The surface covered by this antibody Fv is a patch of helices and connecting loops on an MGMT family protein from the Bacteroidota/Chlorobiota group, where aromatic and aliphatic side chains lie among arginines and other polar residues. Every structure described here is a computed model of the complex, and every binding outcome is a prediction from such models rather than a measurement.

The target sequence is: MTAGGNKKNGSGKDFYERVFEVVARIPEGKVTTYGAIARHLGTGGSARLVGWALNSTLSEEKAGTNEGQTMLPCHRVVNRNGELTGKAWFGGDVMEDLLRSEGVRFDPDGSVDMSRHYWEP

The starting design is: VH: EVQLVESGGGLVQPGGSLRLSCAASGFTFSNSTMNWVRQAPGKGLEWVGQILDADDDYTTHYAESVKGRFTISRDDSKNSLYLQMNSLKTEDTAVYYCARLEWGTPGPRSYWGQGTTVTVSS VL: DIVMTQTPLSLSVTPGQPASISCKSSQSVELLPGYIELNWVLQKPGQSPQRLIYEASKRDSGVPDRFSGSGSGTDFTLKISRVEAEDVGVYYCMQSAEGVTFGQGTKLEIK

In silico complex, binder last:
């Protein structure tokens, strides 16, 4: 986190839980970025760590380890340029389809129209 | 098809300067942490430094052996990575690789260029 | 700086026999619980380096299953269950948790 840019999270609250709390607040029809979440948390998280944490959540949901829990809107997290870098974990066009069903618009290059849909935590 | 192509290597005298370039294609350069790694003749790999993407404010980190002499920069609009080398020493003689070494998307991949040779001798 | 120490530095193996390479880091390379930034890289003679293993135990695309990585904390191991002639080269462990640091390399040869 500090001078090295990547730091083991040593806070009293699980880094995963902190990321999940932010993701849960992303409004329908909006997106945020891995970097925005990392900056909001203000400590040892980088965009890479946020991405990894979300990937772990998707794996747990597919395995059914979170029985009875509401699925987190991980599809609403994109990179700085609005690109769907997490789409492989959703399979096919699922991530894009979810965002479009929420009214999210895309630029011609396939990235999210960030001027319309960006949400800062 | 991913390509990383280094250029700018050559012969330079001790105390001189040289600027290396790396042209990237086939992946999203602008969201990748990029690295320089070198290998002296007959020696192992030695990390030179890295530059993070815009989400981490293009933060740079350097190996102690090059701090204060080398500067890494990038131009995301040109998909290009640069290494400015000043106050060169004979110990800097090596093949210099441009590399993406870190996770950047699900199903992570690393990519290495073919290298460009820097020779520092009088 | 995280120092990576490999042993052995040289390994001569009869084809078909196993090989094992140890890597120790001076401090933890686990960024989050379950997220280990420890990699294994192979440089074959005359070639650029290429990654074999990431996150301590995950094989990169196209890497044969005779290669396996394991370990946690500061102690990591790369194993080749049955060495083949194409496996010759120099193996490096590499951490990417705090900057990047390579081990000294282990040269694997066929005897």
């Amino acid at each position: 986190m500090t001078a090295g840019g990547n730091k083991k999270n040593g806070s009293g609250k699980d880094f995963y839980e902190r990321v999940f709390e932010v993701v849960a607040r992303i409004p329908e029809g909006k997106v945020t970025t891995y970097g925005a979440i990392a900056r909001h948390l203000g400590t040892g998280g980088s965009a890479r760590l946020v991405g990894w944490a979300l990937n772990s959540t998707l794996s747990e949901e597919k395995a059914g380890t979170n029985e009875g829990q509401t699925m987190l809107p991980c599809h609403r997290v994109v990179n700085r340029n609005g690109e769907l870098t997490g789409k492989a974990w959703f399979g096919g066009d699922v991530m894009e389809d979810l965002l479009r069903s929420e009214g999210v618009r895309f630029d011609p290059d396939g990235s999210v129209d960030m001027s319309r849909h960006y949400w800062e935590p | 098809e991913v390509q990383l192509v280094e250029s700018g290597g050559g012969l330079v005298q001790p105390g001189g300067s040289l600027r290396l370039s790396c042209a990237a294609s086939g992946f999203t350069f602008s969201n990748s942490t990029m690295n320089w790694v070198r290998q002296a003749p007959g020696k192992g790999l030695e990390w030179v430094g890295q530059i993070l993407d815009a989400d981490d404010d293009y933060t740079t980190h350097y190996a102690e052996s090059v701090k204060g002499r080398f500067t890494i920069s990038r131009d995301d609009s040109k998909n290009s990575l640069y290494l400015q080398m000043n106050s060169l020493k004979t110990e800097d003689t090596a093949v210099y690789y441009c590399a993406r070494l870190e996770w950047g998307t699900p199903g992570p991949r690393s990519y290495w260029g073919q290298g460009t040779t820097v020779t520092v001798s009088s | 700086d995280i120092v990576m120490t490999q042993t052995p530095l040289s390994l001569s193996v009869t084809p078909g026999q196993p090989a094992s390479i140890s890597c120790k880091s001076s401090q933890s390379v686990e960024l989050l619980p379950g997220y280990i930034e420890l990699n294994w890289v192979l440089q074959k003679p005359g070639q650029s380096p290429q990654r074999l293993i990431y996150e301590a135990s995950k094989r990169d695309s196209g890497v044969p299953d005779r290669f396996s990585g394991s370990g946690s904390g500061t102690d990591f191991t790369l194993k080749i269950s049955r060495v083949e002639a194409e496996d010759v080269g120099v193996y490096y462990c590499m951490q990417s948790a705090e900057g990047v640091t390579f081990g000294q390399g282990t040269k694997l040869e066929i005897k």

Residues are numbered sequentially along each chain, not by an antibody scheme, and binder residues are marked heavy or light. Each mutant is made from and compared with the parent, the best design so far.

The light-chain replacement p.Leu32Gln is predicted to weaken binding greatly. In the parent, this CDR-L1 leucine rests against target Phe15, Tyr16 and Leu49. The mutant cannot be placed reliably, but a polar amide is probably a poor partner for this hydrophobic cluster.

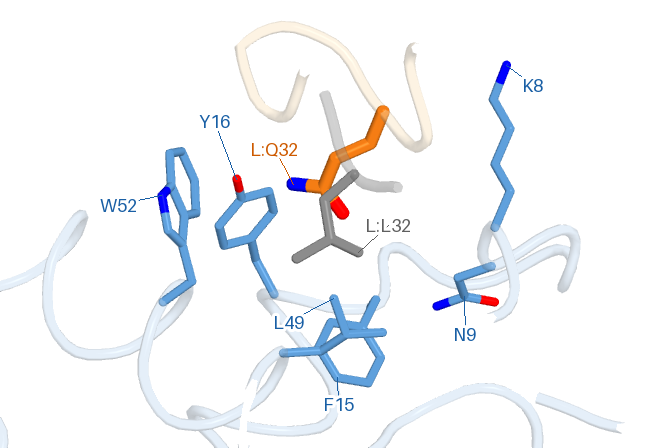
Light p.Leu32Gln is laid onto the parent pose, with the old side chain gray, the new one orange and target residues, including Phe15, Tyr16 and Leu49, blue. Throughout, dashed lines are the polar contacts of just the one model drawn; only those that persist from model to model count as bonds in the text.

Light p.Glu37Asp, also in CDR-L1, is predicted to weaken binding. The glutamate forms a salt bridge with target Arg48. Aspartate keeps the charge but is one methylene shorter, so it may reach the arginine less well, although its own contacts are uncertain.

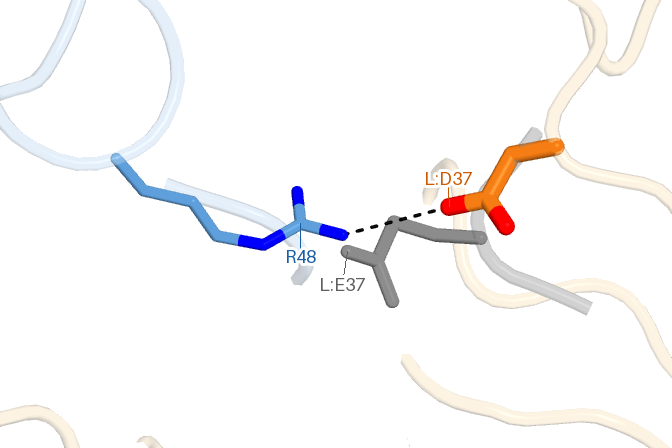
Light p.Glu37Asp is shown beside target Arg48.

In CDR-L3, light p.Glu98Gly is predicted to weaken binding. The glutamate only grazes target Gly4, and the mutant gives no dependable pose, so contacts explain little. Glycine may loosen the loop by giving its backbone more freedom.

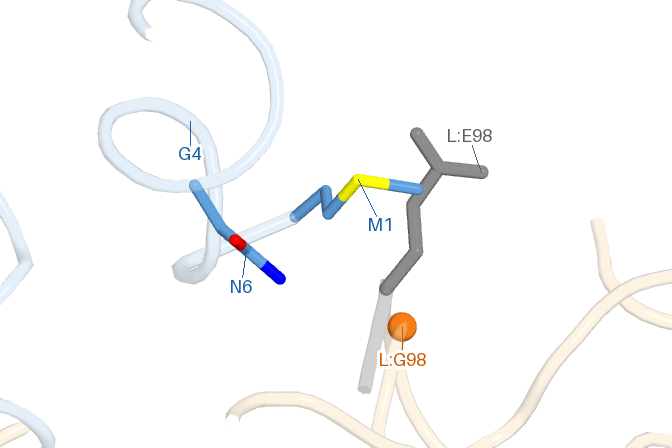
Light p.Glu98Gly appears with target Met1, Gly4 and Asn6.

The mutant carrying heavy p.Asn31Glu is predicted to bind more weakly. This CDR-H1 asparagine makes only glancing contact with target Asn79, Glu83 and Thr85. Where the glutamate settles is unclear, but a new negative charge near target Glu83 could be repelled.

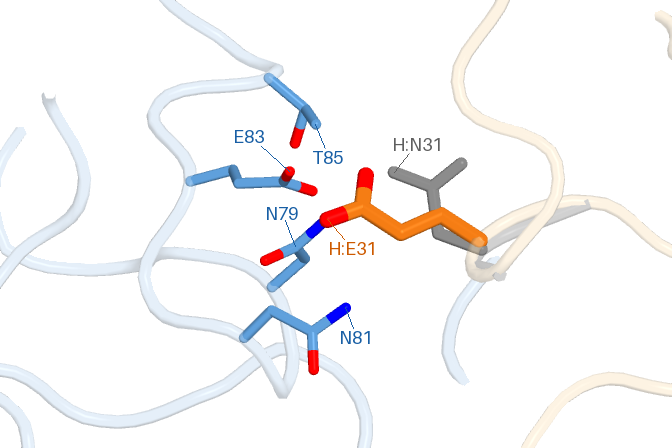
Heavy p.Asn31Glu is overlaid on the parent pose near target Asn79, Glu83 and Thr85.

Heavy p.Asp55Gln is predicted to weaken binding. In CDR-H2, the aspartate lies against target Gly35, Ala47 and Arg80 and forms a salt bridge with that arginine. No trustworthy pose emerges for the mutant, but the loss of negative charge beside a basic residue is a plausible cause.

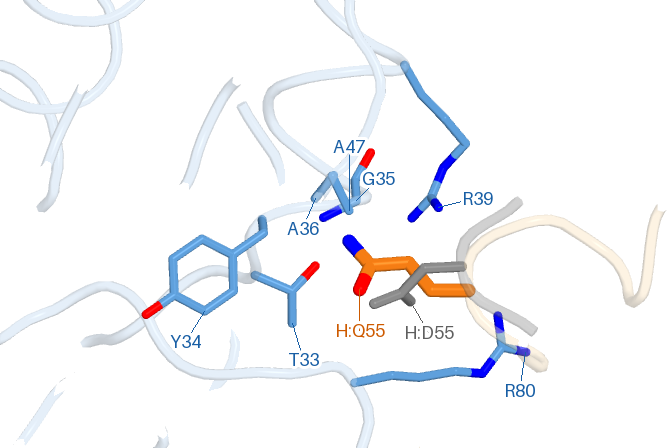
Heavy p.Asp55Gln is laid onto the parent pose among target Gly35, Arg39, Ala47 and Arg80.

With light p.Ser28Asn, binding is predicted to weaken. This CDR-L1 serine has no persistent contact with the target, and the asparagine cannot be located with confidence. The contacts leave this result unexplained.

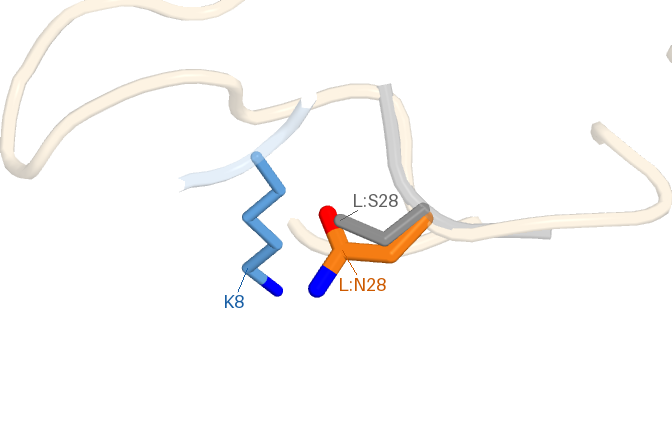
Light p.Ser28Asn is superimposed on the parent pose near target Lys8.

The pair heavy p.Thr28Phe + light p.Glu55Arg is predicted to weaken binding sharply. Heavy Thr28 in CDR-H1 merely brushes target Glu83, whereas light Glu55 in CDR-L2 lies against target Trp52 and hydrogen-bonds to it. Arginine could not accept a hydrogen bond from the indole as glutamate can, and phenylalanine brings a bulky ring to a polar edge. Either might be costly, but the mutant's pose is uncertain and neither replacement is tested alone.

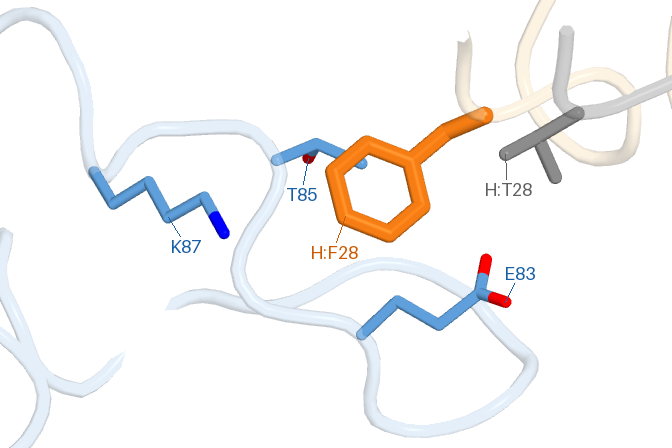
Heavy p.Thr28Phe is shown with target Glu83, Thr85 and Lys87.

For heavy p.Ala54Asp + light p.Leu31Gly, the prediction is much weaker binding. In the parent, the backbone of heavy Ala54 in CDR-H2 hydrogen-bonds to target Arg80, and light Leu31 in CDR-L1 touches target Asn6 and Leu49. Glycine removes that leucine's hydrophobic surface, while aspartate might disturb CDR-H2 despite the nearby positive charge. No reliable model is available, and the two effects cannot be separated.

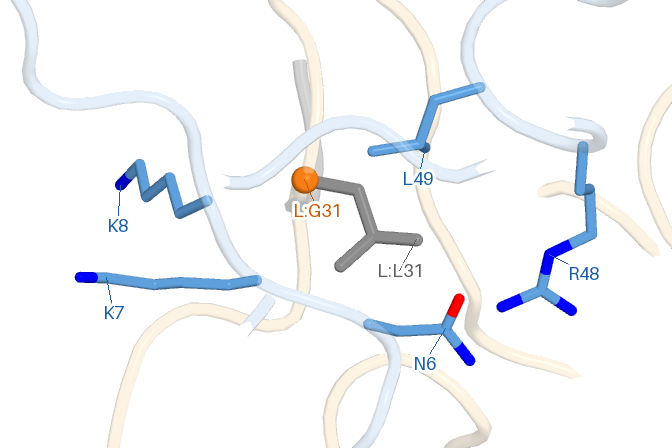
Light p.Leu31Gly is overlaid on the parent pose beside target Asn6, Arg48 and Leu49.

Heavy p.Asp55Glu is predicted to leave binding essentially unchanged, and the parent is retained. Glutamate still lies against target Gly35, Ala47 and Arg80, but exchanges the salt bridge for hydrogen bonds to the backbones of Gly35 and Arg80. Elsewhere, heavy Pro106 loses contact with target Gly86 and Trp89. Since the similarly sized glutamine fares worse, negative charge seems to matter more here than length, even without a direct salt bridge.

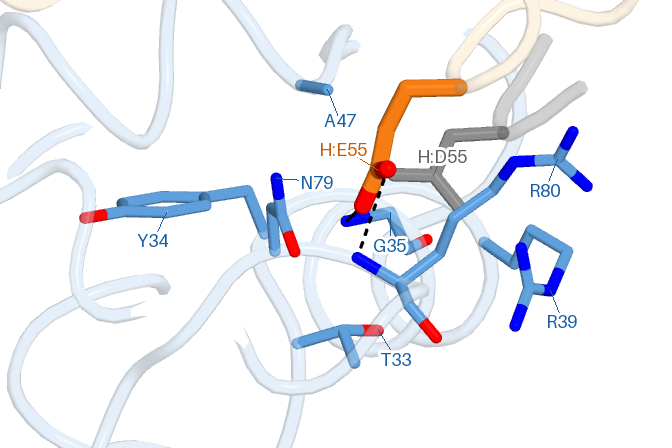
Heavy p.Asp55Glu appears among target Gly35, Ala47, Asn79 and Arg80.

In CDR-H1, heavy p.Phe29Ser is predicted to strengthen binding, and this mutant becomes the parent. Neither side chain makes a lasting contact with the target. However, heavy Asp55 gains a hydrogen bond to the backbone of target Gly35, while heavy Pro106 loses contact with target Gly86. Phenylalanine at this position usually points into the antibody domain, so serine may act indirectly by letting the neighboring loops settle differently.

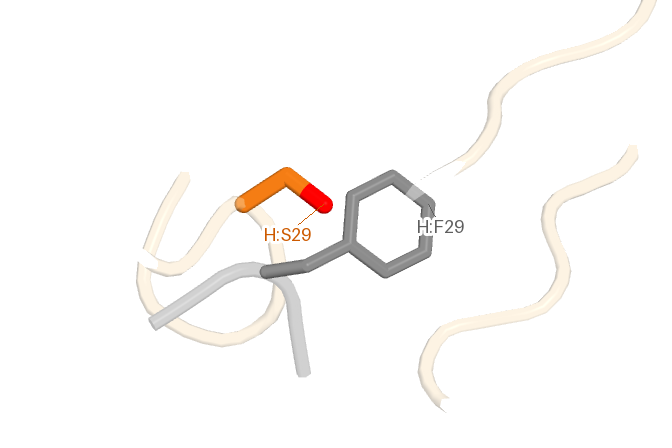
Heavy p.Phe29Ser is shown with no target residue close enough to be drawn.

Light p.Leu32Pro is predicted to weaken binding severely. The leucine still meets target Phe15, Tyr16 and Leu49 in the parent, while the proline's placement is unresolved. Proline is nonpolar, but it is shorter and constrains the backbone. Together with the glutamine mutant, this suggests that the site needs both the hydrophobicity and the shape of leucine.

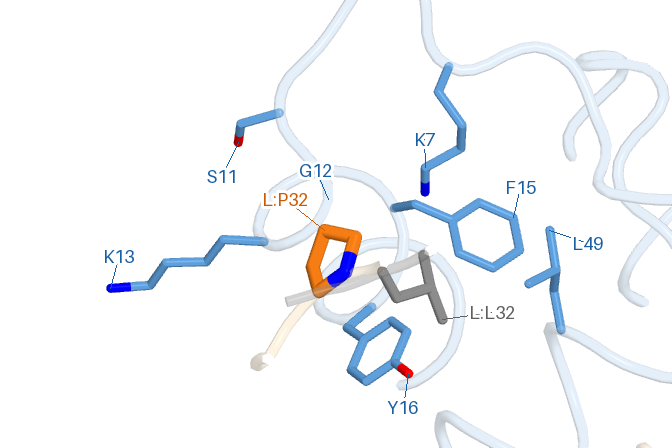
Light p.Leu32Pro is drawn with target Phe15, Tyr16 and Leu49.

Combining heavy p.Asp56Ser + light p.Leu31Trp is predicted to weaken binding greatly. Heavy Asp56 in CDR-H2 hydrogen-bonds to the backbone of target Gly45, Ser46 and Ala47, and light Leu31 rests on target Leu49. Serine probably cannot reproduce that network, and tryptophan may be too large for the leucine's space. The mutant has no dependable pose, and either replacement could be responsible.

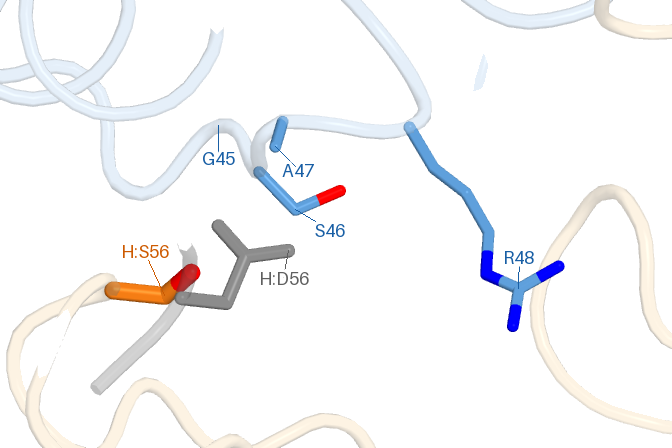
Heavy p.Asp56Ser is shown beside target Gly45, Ser46, Ala47 and Arg48.

With heavy p.Asp55Gly + light p.Glu37Asp, binding is predicted to weaken sharply. In this parent, heavy Asp55 hydrogen-bonds to the backbones of target Gly35 and Arg80 and also touches Asn79, while light Glu37 pairs with target Arg48. The new contacts cannot be assigned. The light-chain replacement is already unfavorable alone in the earlier parent, and removing the heavy-chain carboxylate plausibly adds to the cost.

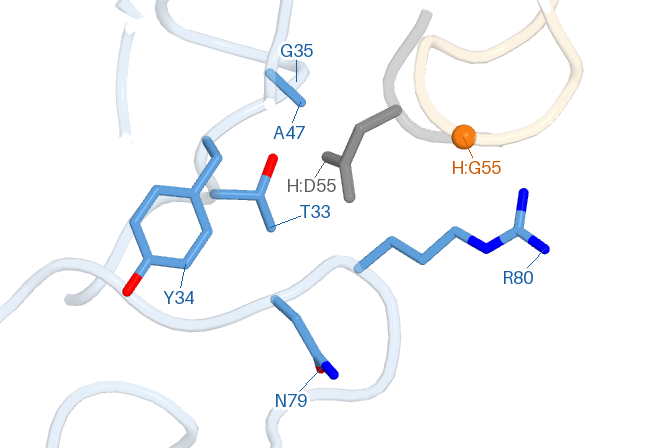
Heavy p.Asp55Gly appears with target Gly35, Ala47, Asn79 and Arg80.

The pair heavy p.Thr33Leu + light p.Val100Asn is predicted to strengthen binding greatly, and both replacements are kept. Heavy Thr33 in CDR-H1 has no stable target contact, whereas leucine reaches target Arg48, whose aliphatic stem and flat guanidinium offer surfaces for packing. Light position 100 in CDR-L3 has no steady contact before or after. Heavy Ser30 gains a hydrogen bond to target Asn79, and heavy Asn31 now touches that residue and hydrogen-bonds to target Thr85, although light Ser96 loses its backbone hydrogen bond to target Arg48. A better-seated CDR-H1 could explain the gain, but neither replacement can be credited alone.

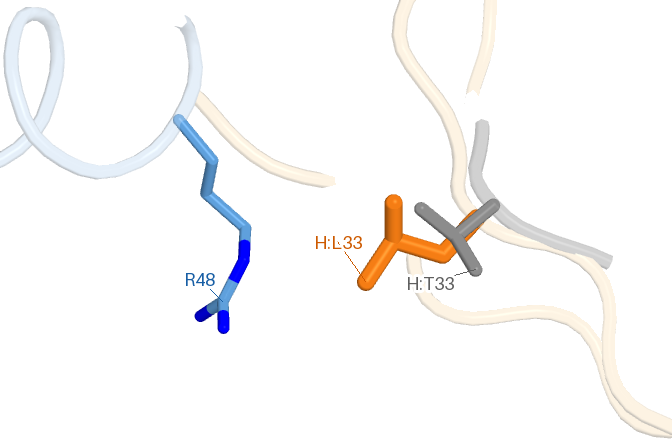
Heavy p.Thr33Leu is shown beside target Arg48.

The best design overall carries heavy p.Phe29Ser + heavy p.Thr33Leu + light p.Val100Asn. It is predicted to bind much more strongly than the starting design, and its interface is modeled with confidence.

Its sequence is: VH: EVQLVESGGGLVQPGGSLRLSCAASGFTSSNSLMNWVRQAPGKGLEWVGQILDADDDYTTHYAESVKGRFTISRDDSKNSLYLQMNSLKTEDTAVYYCARLEWGTPGPRSYWGQGTTVTVSS VL: DIVMTQTPLSLSVTPGQPASISCKSSQSVELLPGYIELNWVLQKPGQSPQRLIYEASKRDSGVPDRFSGSGSGTDFTLKISRVEAEDVGVYYCMQSAEGNTFGQGTKLEIK

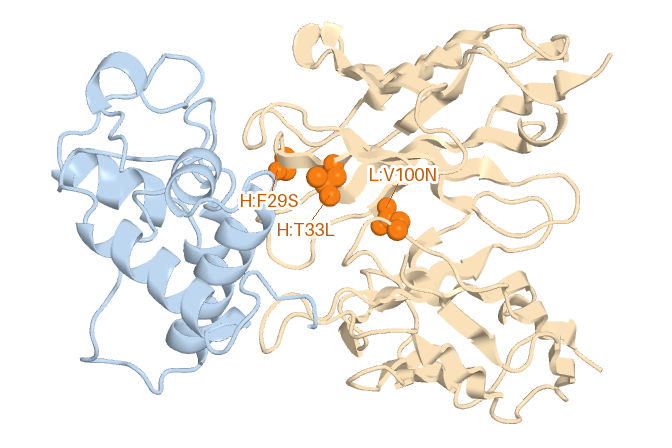
The whole final complex is shown with the target pale blue, the binder pale orange and the side chains that differ from the start as orange spheres.

Against this target, the predictions favor closely fitted hydrophobic side chains combined with well-placed acids. On the light chain, they favor leucines at positions 31 and 32 over the patch formed by target Phe15, Tyr16 and Leu49, the full reach of Glu37 toward target Arg48, and probably a hydrogen-bond acceptor at position 55 for target Trp52. On the heavy chain, they favor an acid of either length at position 55 beside target Gly35 and Arg80, neutral asparagine over glutamate at 31, and serine over phenylalanine at 29. Heavy Asp56 along the target backbone from Gly45 to Ala47, heavy Leu33 against target Arg48, and light Asn100 are supported only by paired replacements. Heavy Trp103, Gly104 and Pro106 and light Pro33 and Tyr35 also carry the final interface, but remain untested.

The changes to avoid, according to these predictions, are a polar residue or proline at light 32, a shorter acid at light 37, loss of charge at heavy 55 and, less certainly, a large change of size at light 31. Positions with little or no target contact also need care, since glycine at light 98 and asparagine at light 28 are both predicted to weaken binding.